What shapes a nanobody's predicted binding to Cas2

The target is the bacterial CRISPR-associated endoribonuclease Cas2: MPMTVVVTRDVADRYRGFLASVMPEVAPGVYVSPEVSRAVRERIWTVLSDWWATMPGGSVVMSWRDGTSAGGLGLAMLGTPPVELADLDGVLVVRRKASTPPVL

Starting nanobody, numbered sequentially along the chain: QVQLQESGGGLVQAGGSLRLSCAASGRTIDLYYMGWYRQAPGKERELVATIDDGGGTDYADSVRGRFTIARDNAKNTVYLQMNSLNPEDTAVYYCNALRISKYDQKLDDYWGQGTQVTVSS

The two are predicted to dock like this:
């Protein structure tokens, strides 16, 4: 059963209001749904990304099960440094970019 | 199903005003997150304005203070009042109606056909 998680930190109130309307808020700024289709997940992300273009600030991280990615982990981020997922000898690791702030 | 029909586009001189309308049919839009988007030739579609089901609004920085989104649920219509237009506002404008059911994650995502706005200098 695929799980989707969204974690927000210091975002404008409308991010949390929208996310609460589409996903259960299990803790302040933390949204979890046990079954989110790819189409729904992508549309939620589109809403957040559109707002980010006009109202950046704080951070948003979305994570989901992705059977097509290394380690089965899908990630999308706003306001955090970019990361990569890599498979090193069967171990899923996170690699961070050298320095750059996450400005799009 | 919701069907969206935009109207009110056209040619206008810089500094002028236009009012776009998005008439919905099939269902009432009172529970929908409504938005206006635009796409200029050779550019990606961008958000212009949104209005949520409670009347809360948001605007792209490039239009804030010049454009106003409003909804009239009794007429099942959303409006975009565009003032102080400049040539960079030239684009096709699209209406969007979005609803995601929290409990069963059903996605209602409807788009209009678009209306052309051309601002001459």
């Amino acid at each position: 059963m695929p799980m989707t998680v969204v974690v927000t930190r210091d975002v404008a109130d409308r991010y949390r209001g929208f996310l609460a309307s589409v996903m259960p808020e299990v803790a302040p700024g933390v949204y979890v749904s046990p079954e989110v289709s790819r189409a729904v997940r992508e549309r939620i992300w589109t809403v957040l990304s559109d707002w980010w273009a006009t109202m950046p600030g704080g951070s948003v991280v979305m994570s989901w099960r992705d059977g097509t990615s290394a380690g089965g982990l899908g990630l999308a981020m706003l306001g955090t440094p970019p990361v990569e997922l890599a498979d090193l000898d069967g171990v899923l690791v996170v690699r961070r970019k050298a320095s750059t702030p996450p400005v799009l | 199903q919701v069907q969206l029909q935009e109207s009110g586009g056209g040619l206008v001189q810089a500094g002028g005003s236009l009012r776009l309308s998005c008439a919905a049919s099939g269902r009432t839009i009172d529970l929908y997150y409504m938005g206006w988007y635009r796409q200029a030739p050779g550019k990606e579609r961008e958000l212009v304005a949104t209005i949520d089901d409670g009347g809360g609004t948001d605007y792209a920085d490039s239009v804030r203070g010049r454009f106003t989104i409003a909804r009239d649920n009794a007429k099942n219509t959303v409006y975009l009042q565009m003032n102080s237009l400049n040539p960079e506002d030239t684009a096709v404008y699209y209406c969007n109606a979005l609803r995601i059911s929290k409990y069963d994650q059903k996605l209602d995502d409807y788009w209009g056909q678009g209306t052309q706005v051309t601002v001459s200098s």

All structures here are computed models, so every effect on binding is a prediction, not a measurement.

1. Changing aspartate 52 to serine in CDR2 and glutamine 105 to glycine in CDR3 leaves predicted affinity about the same. Position 52 makes no steady target contact either way. Gln105 hydrogen-bonds to the backbone of target Val22 and packs against Val36 and Val40, while glycine only grazes the surface, so those contacts seem dispensable. The starting design remains the reference, the best design so far.

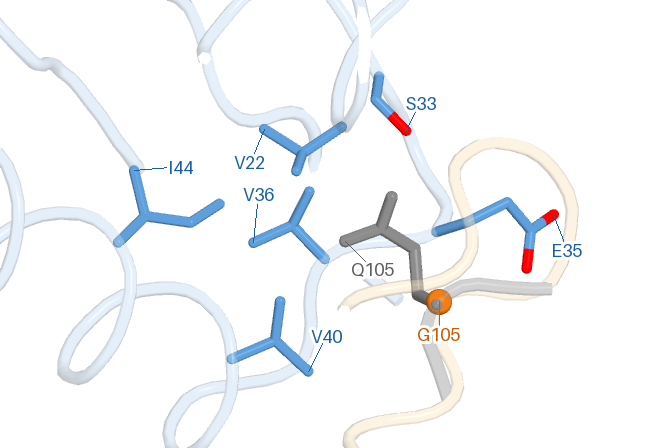
Glutamine 105 to glycine near target Val22, Val36 and Val40, with the old side chain gray, the new orange and target residues blue. In every panel, a dashed line is a polar contact in that particular model; the description keeps to bonds found in a majority of the models.

2. With tyrosine 33 to arginine, aspartate 58 to asparagine, tyrosine 59 to valine and leucine 98 to isoleucine, the modelled interaction gets much weaker. No reliable pose emerges. In the reference, CDR1's Tyr33 rests on target Phe18 and Trp51, and CDR2's Asp58 forms a salt bridge with target Arg14. Putting a charge against those rings or neutralizing the aspartate could each contribute.

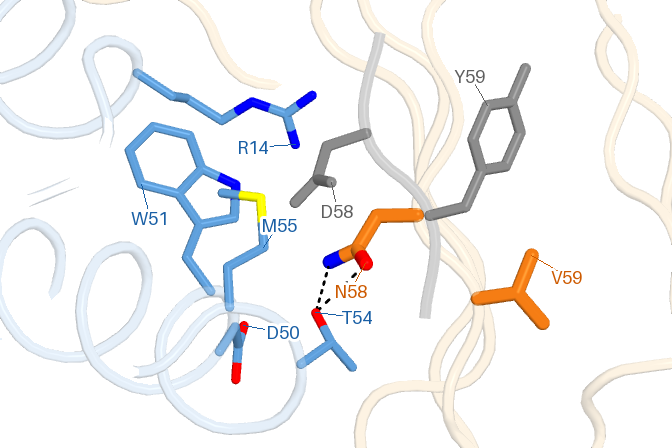
Aspartate 58 to asparagine and tyrosine 59 to valine, near target Arg14 and Thr54.

3. Combining tyrosine 33 to phenylalanine, aspartate 58 to tyrosine, asparagine 96 to aspartate and leucine 107 to alanine is expected to reduce affinity sharply. All four positions touch the target in the reference. In CDR3, Asn96 hydrogen-bonds to target Arg43, and Leu107 covers target Ala39, Val40 and Arg43, which alanine is probably too short to do. The model cannot place this design confidently, and no single cause stands out.

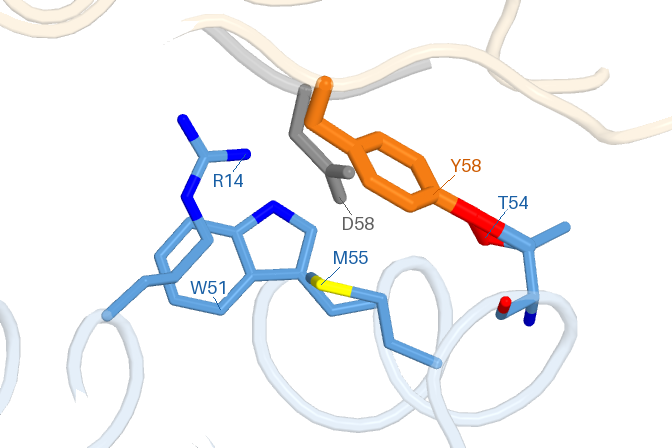
Aspartate 58 to tyrosine, near target Arg14, Trp51, Thr54 and Met55.

4. Threonine 28 to serine, leucine 98 to phenylalanine, serine 101 to glycine and aspartate 108 to glutamate are together computed to be roughly neutral. Of these positions, only 98 steadily contacts the target. Leucine lies against target Arg43, and the larger ring also reaches Phe18 and Val47. Nearby, the binder's Ile100 and Lys102 lose some packing, perhaps cancelling that gain. The reference stays.

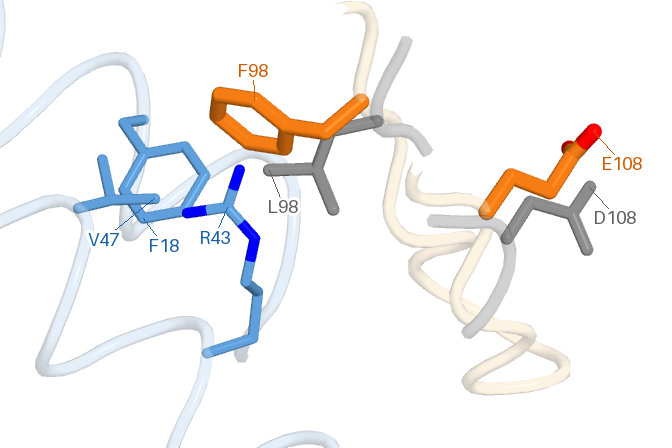
Leucine 98 to phenylalanine and aspartate 108 to glutamate, with target Phe18, Arg43 and Val47.

5. Changing aspartate 58 to serine and aspartate 109 to glutamate is expected to enhance affinity. Position 58 trades its salt bridge with target Arg14 for hydrogen bonds to target Thr54, including its backbone, and packing on Met55. In CDR3, Glu109 preserves the salt bridge to target Arg43. The pose also shifts, and the binder's Asn96 and Leu98 leave that arginine. Serine's new contacts are a plausible source of the gain, and both changes enter the reference.

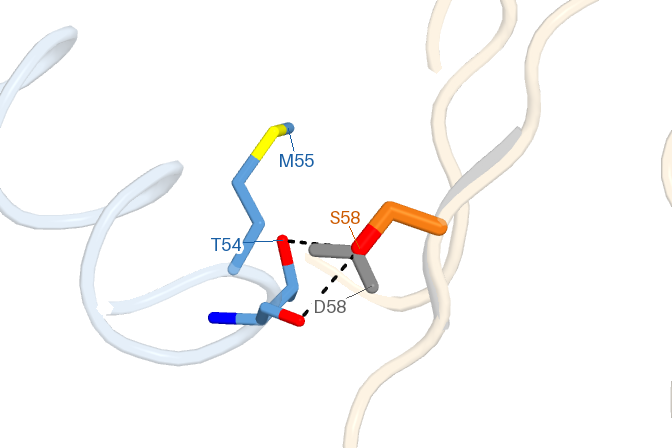
Aspartate 58 to serine beside target Thr54 and Met55, with the old binder overlaid on the new pose.

6. The pairing of leucine 98 to glutamate and glutamate 109 to aspartate is computed to be strongly unfavorable. No dependable pose is found. In the reference, Leu98 now sits among target Phe18, Val47 and Trp51, where a carboxylate would be costly to bury. That is the likelier problem, since Asp109 pairs with target Arg43 in the starting design.

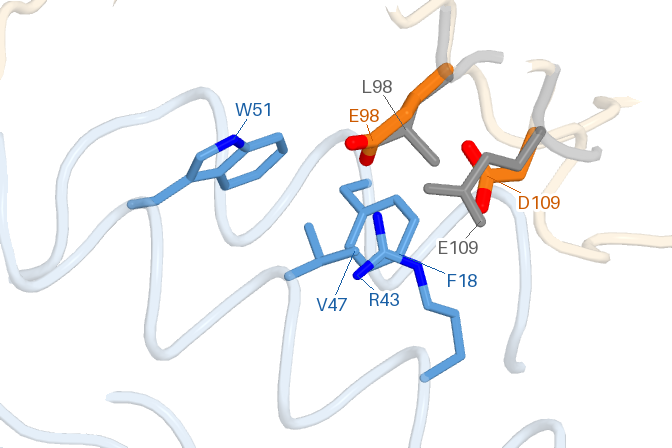
Leucine 98 to glutamate and glutamate 109 to aspartate, overlaid on the earlier pose with target Phe18, Arg43, Val47 and Trp51.

7. After tyrosine 33 to tryptophan and isoleucine 51 to glutamine, the modelled interaction gets weaker. Tryptophan keeps target Phe18 and Trp51 and reaches Gly17, but loses tyrosine's packing and backbone hydrogen bond at target Arg14. The binder's position 51 has little target contact either way, and its Ser58 loses a hydrogen bond to target Thr54. The bulkier ring may unsettle the fit, though the glutamine could too.

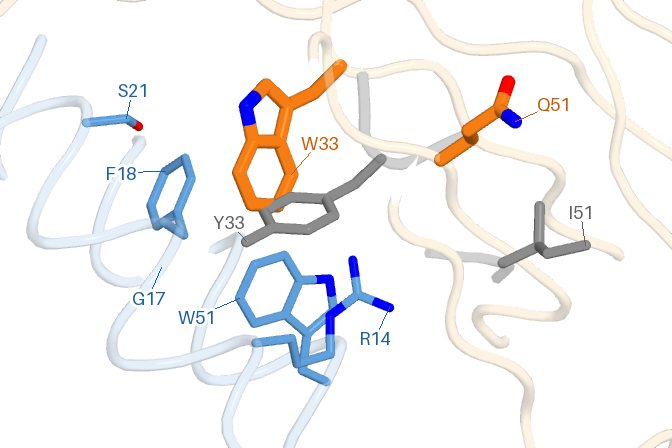
Tyrosine 33 to tryptophan and isoleucine 51 to glutamine, near target Arg14, Gly17, Phe18 and Trp51.

8. Serine 58 to alanine, made with leucine 98 to tyrosine, is expected to reduce affinity. Alanine packs against target Thr54 and Met55, but serine's hydrogen bonds are gone, with little added bulk to compensate. Tyr98 keeps target Val47 and Trp51 and hydrogen-bonds to the latter, while losing Phe18. Either trade could explain the decline.

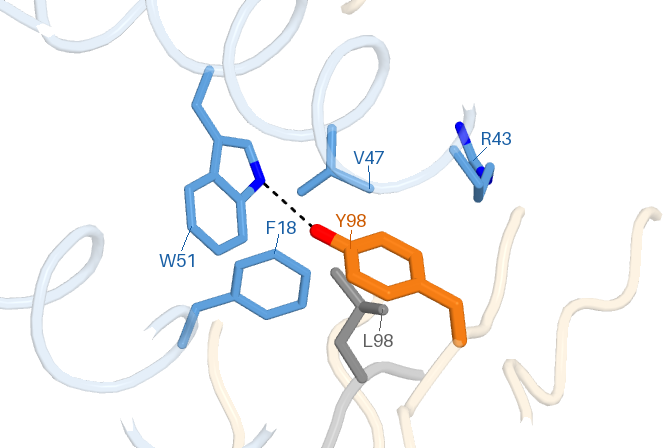
Leucine 98 to tyrosine, among target Phe18, Arg43, Val47 and Trp51.

9. Changing glycine 56 to aspartate and glutamate 109 to aspartate is computed to be favorable. Gly56 in CDR2 hardly meets target Arg14, whereas aspartate forms a salt bridge and a backbone hydrogen bond with it. Asp109 keeps its pairing with target Arg43, and the binder's Asn96 and Leu98 return there. Both target arginines now have an acidic partner, which probably helps, and this design becomes the reference.

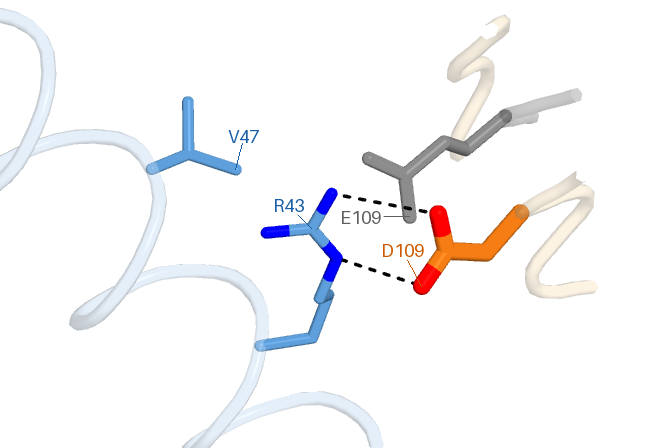
Glutamate 109 to aspartate, beside target Arg43 and Val47.

10. With tyrosine 33 to asparagine and leucine 107 to lysine, predicted affinity falls steeply. The model offers no trustworthy pose. Asparagine is small and polar, a poor substitute for a ring against target Phe18 and Trp51. Lysine brings a positive charge to where leucine packs on target Val40 and Arg43, so repulsion may add to the damage.

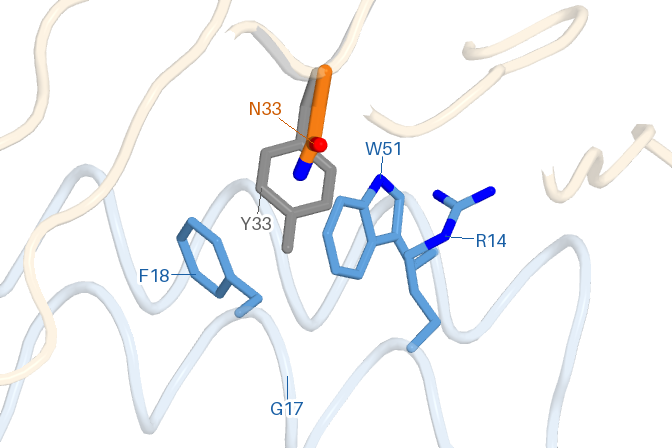
Tyrosine 33 to asparagine, overlaid on the earlier pose near target Phe18 and Trp51.

11. Together, serine 58 to leucine, tyrosine 59 to asparagine, glutamine 105 to glycine and aspartate 108 to glutamate make the modelled interaction stronger. Leu58 gives up serine's hydrogen bonds but packs against target Arg14, Trp51, Thr54 and Met55. The other three new residues have little or no target contact. Elsewhere, the binder's Thr50 gains target Trp51 and its Asp61 gains Thr54, while its Tyr37 leaves Asp50. Leucine filling a largely nonpolar site is the likeliest explanation, though it is not isolated. All four changes join the reference.

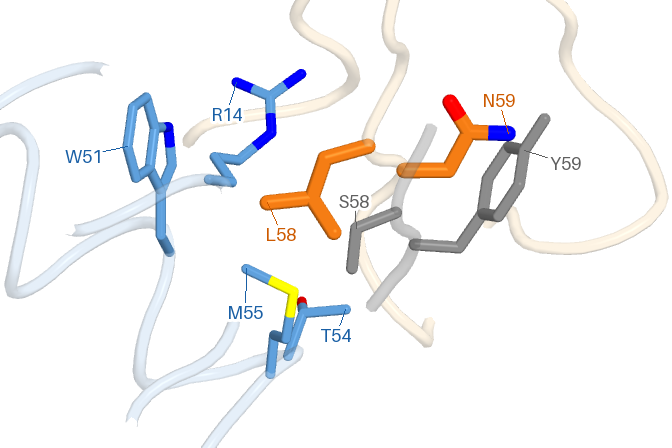
Serine 58 to leucine and tyrosine 59 to asparagine, with target Arg14, Trp51, Thr54 and Met55.

12. Changing leucine 58 to glutamine and isoleucine 100 to phenylalanine is expected to reduce affinity greatly. The polar Gln58 retains only target Met55, and the neighboring packing by the binder's Thr50 and Asp61 disappears. In CDR3, Phe100 adds target Phe18 and Ile44 to isoleucine's Val22 and Val40. The extra reach either fails to compensate or itself crowds the site.

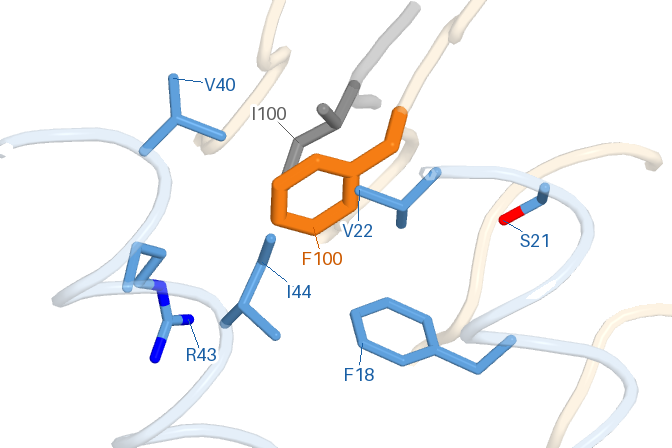
Isoleucine 100 to phenylalanine, among target Phe18, Val22, Val40 and Ile44.

13. For leucine 98 to asparagine plus lysine 102 to glutamine, the modelled interaction is far weaker. No convincing pose remains. In the reference, Leu98 packs on target Arg43, while CDR3's Lys102 lies along target Ser21, Val22 and Met23 and hydrogen-bonds to the backbone of Ala20. Both replacements offer less hydrocarbon for packing, and glutamine may be too short for that bond.

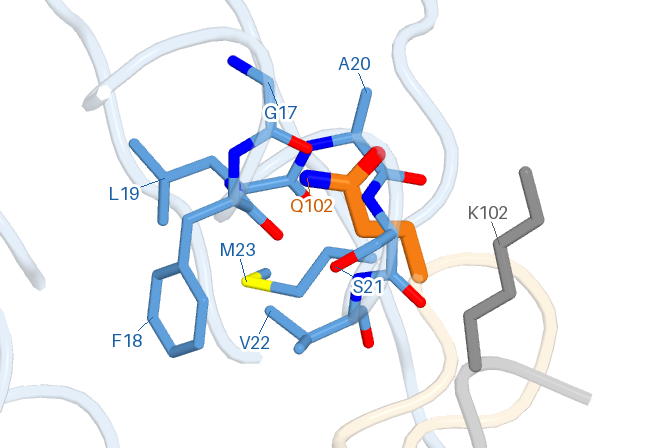
Lysine 102 to glutamine, overlaid on the earlier pose beside target Ala20, Ser21, Val22 and Met23.

14. The set of aspartate 56 to glycine, leucine 58 to aspartate, asparagine 59 to tyrosine and leucine 98 to phenylalanine is computed to be highly unfavorable. Its placement is uncertain. It removes both Asp56's salt bridge to target Arg14 and Leu58's broad packing. Still, the three CDR2 changes restore starting residues, and Phe98 is tolerated in design 4, so the lost contacts do not fully explain why no pose holds.

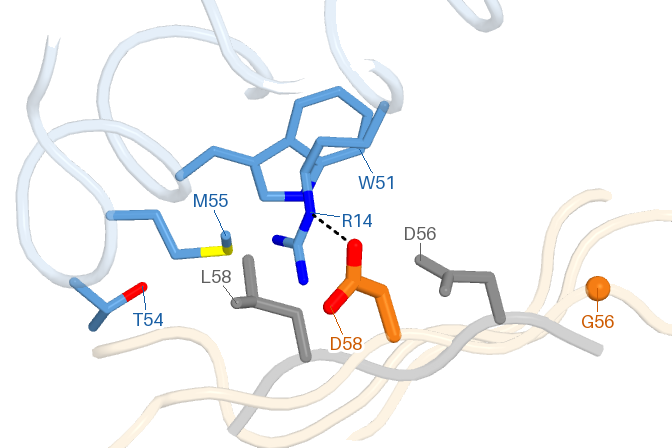
Leucine 58 to aspartate and aspartate 56 to glycine, near target Arg14, Trp51, Thr54 and Met55.

15. Tyrosine 33 to histidine, alongside leucine 58 to serine, is expected to reduce affinity substantially. The smaller, more polar histidine keeps target Trp51 but loses Phe18. Serine hydrogen-bonds to target Thr54 and touches Met55, without leucine's reach to Arg14 and Trp51. Both changes thin the packing around the target's aromatic patch, and the hydrogen bonds gained apparently cannot make up for it.

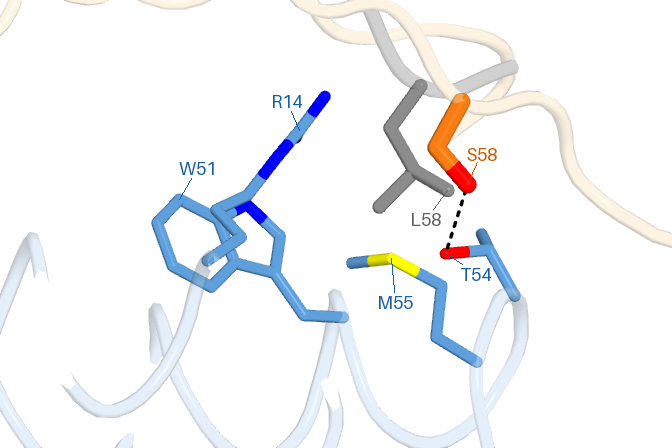
Leucine 58 to serine, with target Arg14, Trp51, Thr54 and Met55.

16. When tyrosine 33 to arginine accompanies aspartate 53 to leucine, the modelled interaction gets weaker. Arg33 still touches target Phe18 but no longer Trp51, which the binder's Thr50 also leaves. Position 53 in CDR2 makes no steady target contact before or after. That points to the loss of the tyrosine ring, although removing a negative charge could matter too.

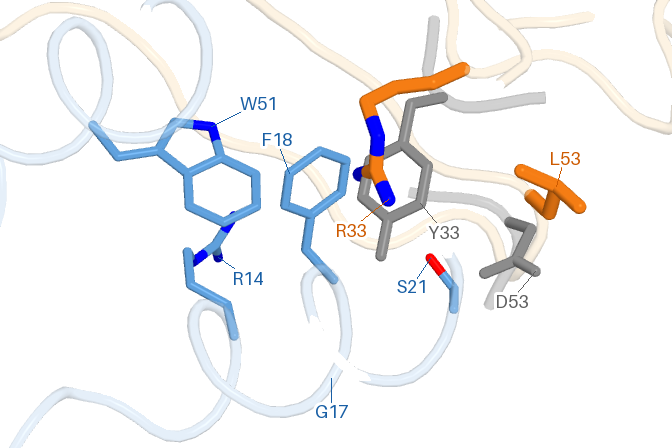
Tyrosine 33 to arginine and aspartate 53 to leucine, with target Arg14, Phe18 and Trp51.

17. Changing glycine 105 to asparagine and aspartate 109 to leucine is computed to be very unfavorable. The design has no reliable pose. Gly105 only brushes target Glu35 and Val40, and the position has already accepted the larger glutamine. Suspicion therefore falls on Leu109, which cannot replace the salt bridge to target Arg43.

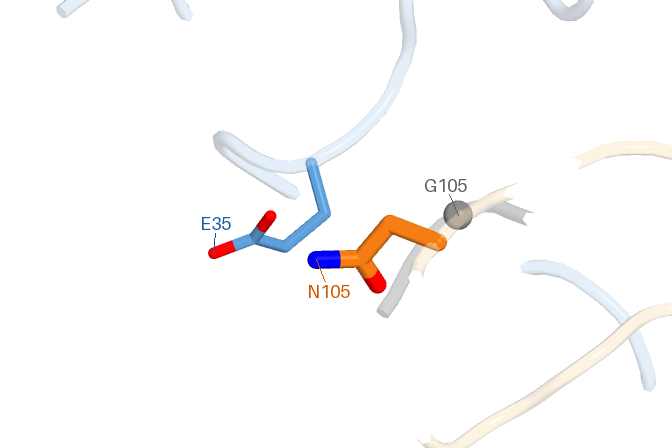
Glycine 105 to asparagine, overlaid on the earlier pose near target Glu35.

18. With leucine 98 to isoleucine and lysine 102 to arginine, affinity is expected to decrease. Ile98 still packs on target Arg43. Arg102 keeps target Ser21, Val22 and Met23 but loses the hydrogen bond to the Ala20 backbone, suggesting that lysine's geometry matters beyond its charge. Isoleucine's different branching may also contribute.

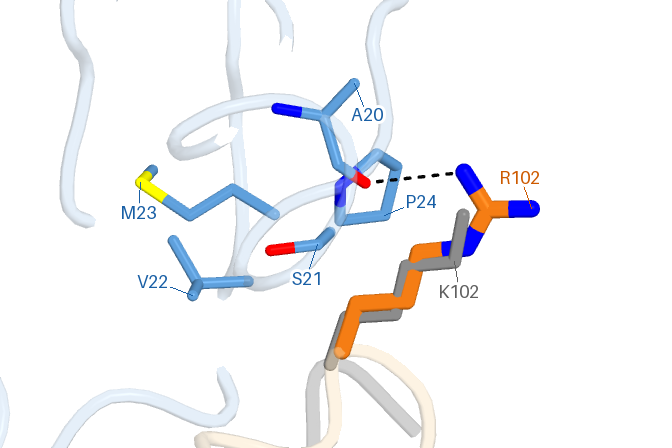
Lysine 102 to arginine, along target Ala20, Ser21, Val22 and Met23.

19. Combining tyrosine 33 to threonine, leucine 58 to glutamine, lysine 102 to isoleucine and leucine 107 to tyrosine makes the modelled interaction much weaker. No pose can be trusted. Thr33 and Gln58 put polar groups where the reference packs on target Trp51, Ile102 has no side-chain donor for the target Ala20 backbone, and Tyr107 may be too bulky beside target Val40. Their effects cannot be separated.

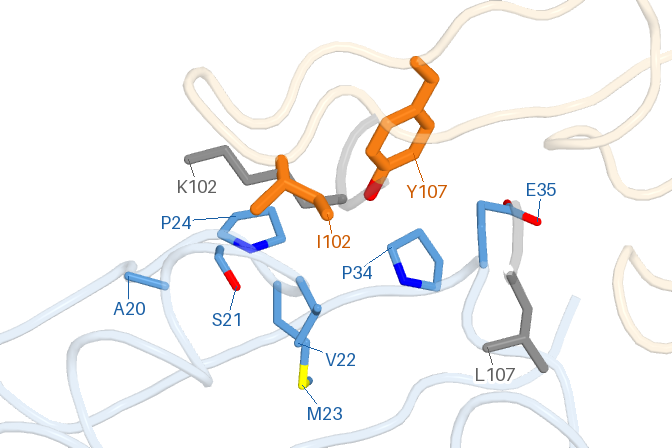
Lysine 102 to isoleucine and leucine 107 to tyrosine, near target Ala20 through Pro24, Pro34 and Glu35.

The best design overall is design 11, which has a confidently modelled interface and is expected to bind far more strongly than the start. It differs from the start by Asp56, Leu58, Asn59, Gly105 and Glu108.

Its sequence: QVQLQESGGGLVQAGGSLRLSCAASGRTIDLYYMGWYRQAPGKERELVATIDDGGDTLNADSVRGRFTIARDNAKNTVYLQMNSLNPEDTAVYYCNALRISKYDGKLEDYWGQGTQVTVSS

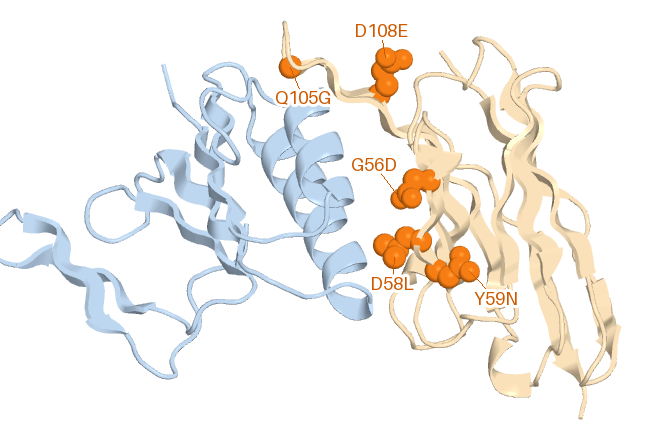
The final complex, with the target pale blue, the binder pale orange and side chains that differ from the start as orange spheres.

The predictions favor a binder that covers the target's aromatic patch and supplies an acid to each of two target arginines. Tyr33 suits target Phe18 and Trp51, and every design replacing it fares worse, though always with other changes present. Position 58 appears best served by leucine, against target Arg14, Trp51, Thr54 and Met55. Asp56 pairs with target Arg14, while aspartate or glutamate at 109 pairs with target Arg43, supported by a hydrogen bond from Asn96.

In CDR3, the models also favor nonpolar packing from Leu98 on target Arg43, Ile100 on target Val22 and Val40, and Leu107 on target Ala39, Val40 and Arg43, with Lys102 reaching the target's Ala20 backbone. Binder positions 28, 52, 101, 105 and 108 seem more permissive. The predictions argue against charged or small polar residues at 33, 98 and 107, against losing the acid at 109 or the lysine at 102, and against assuming that a larger ring with more contacts must bind better.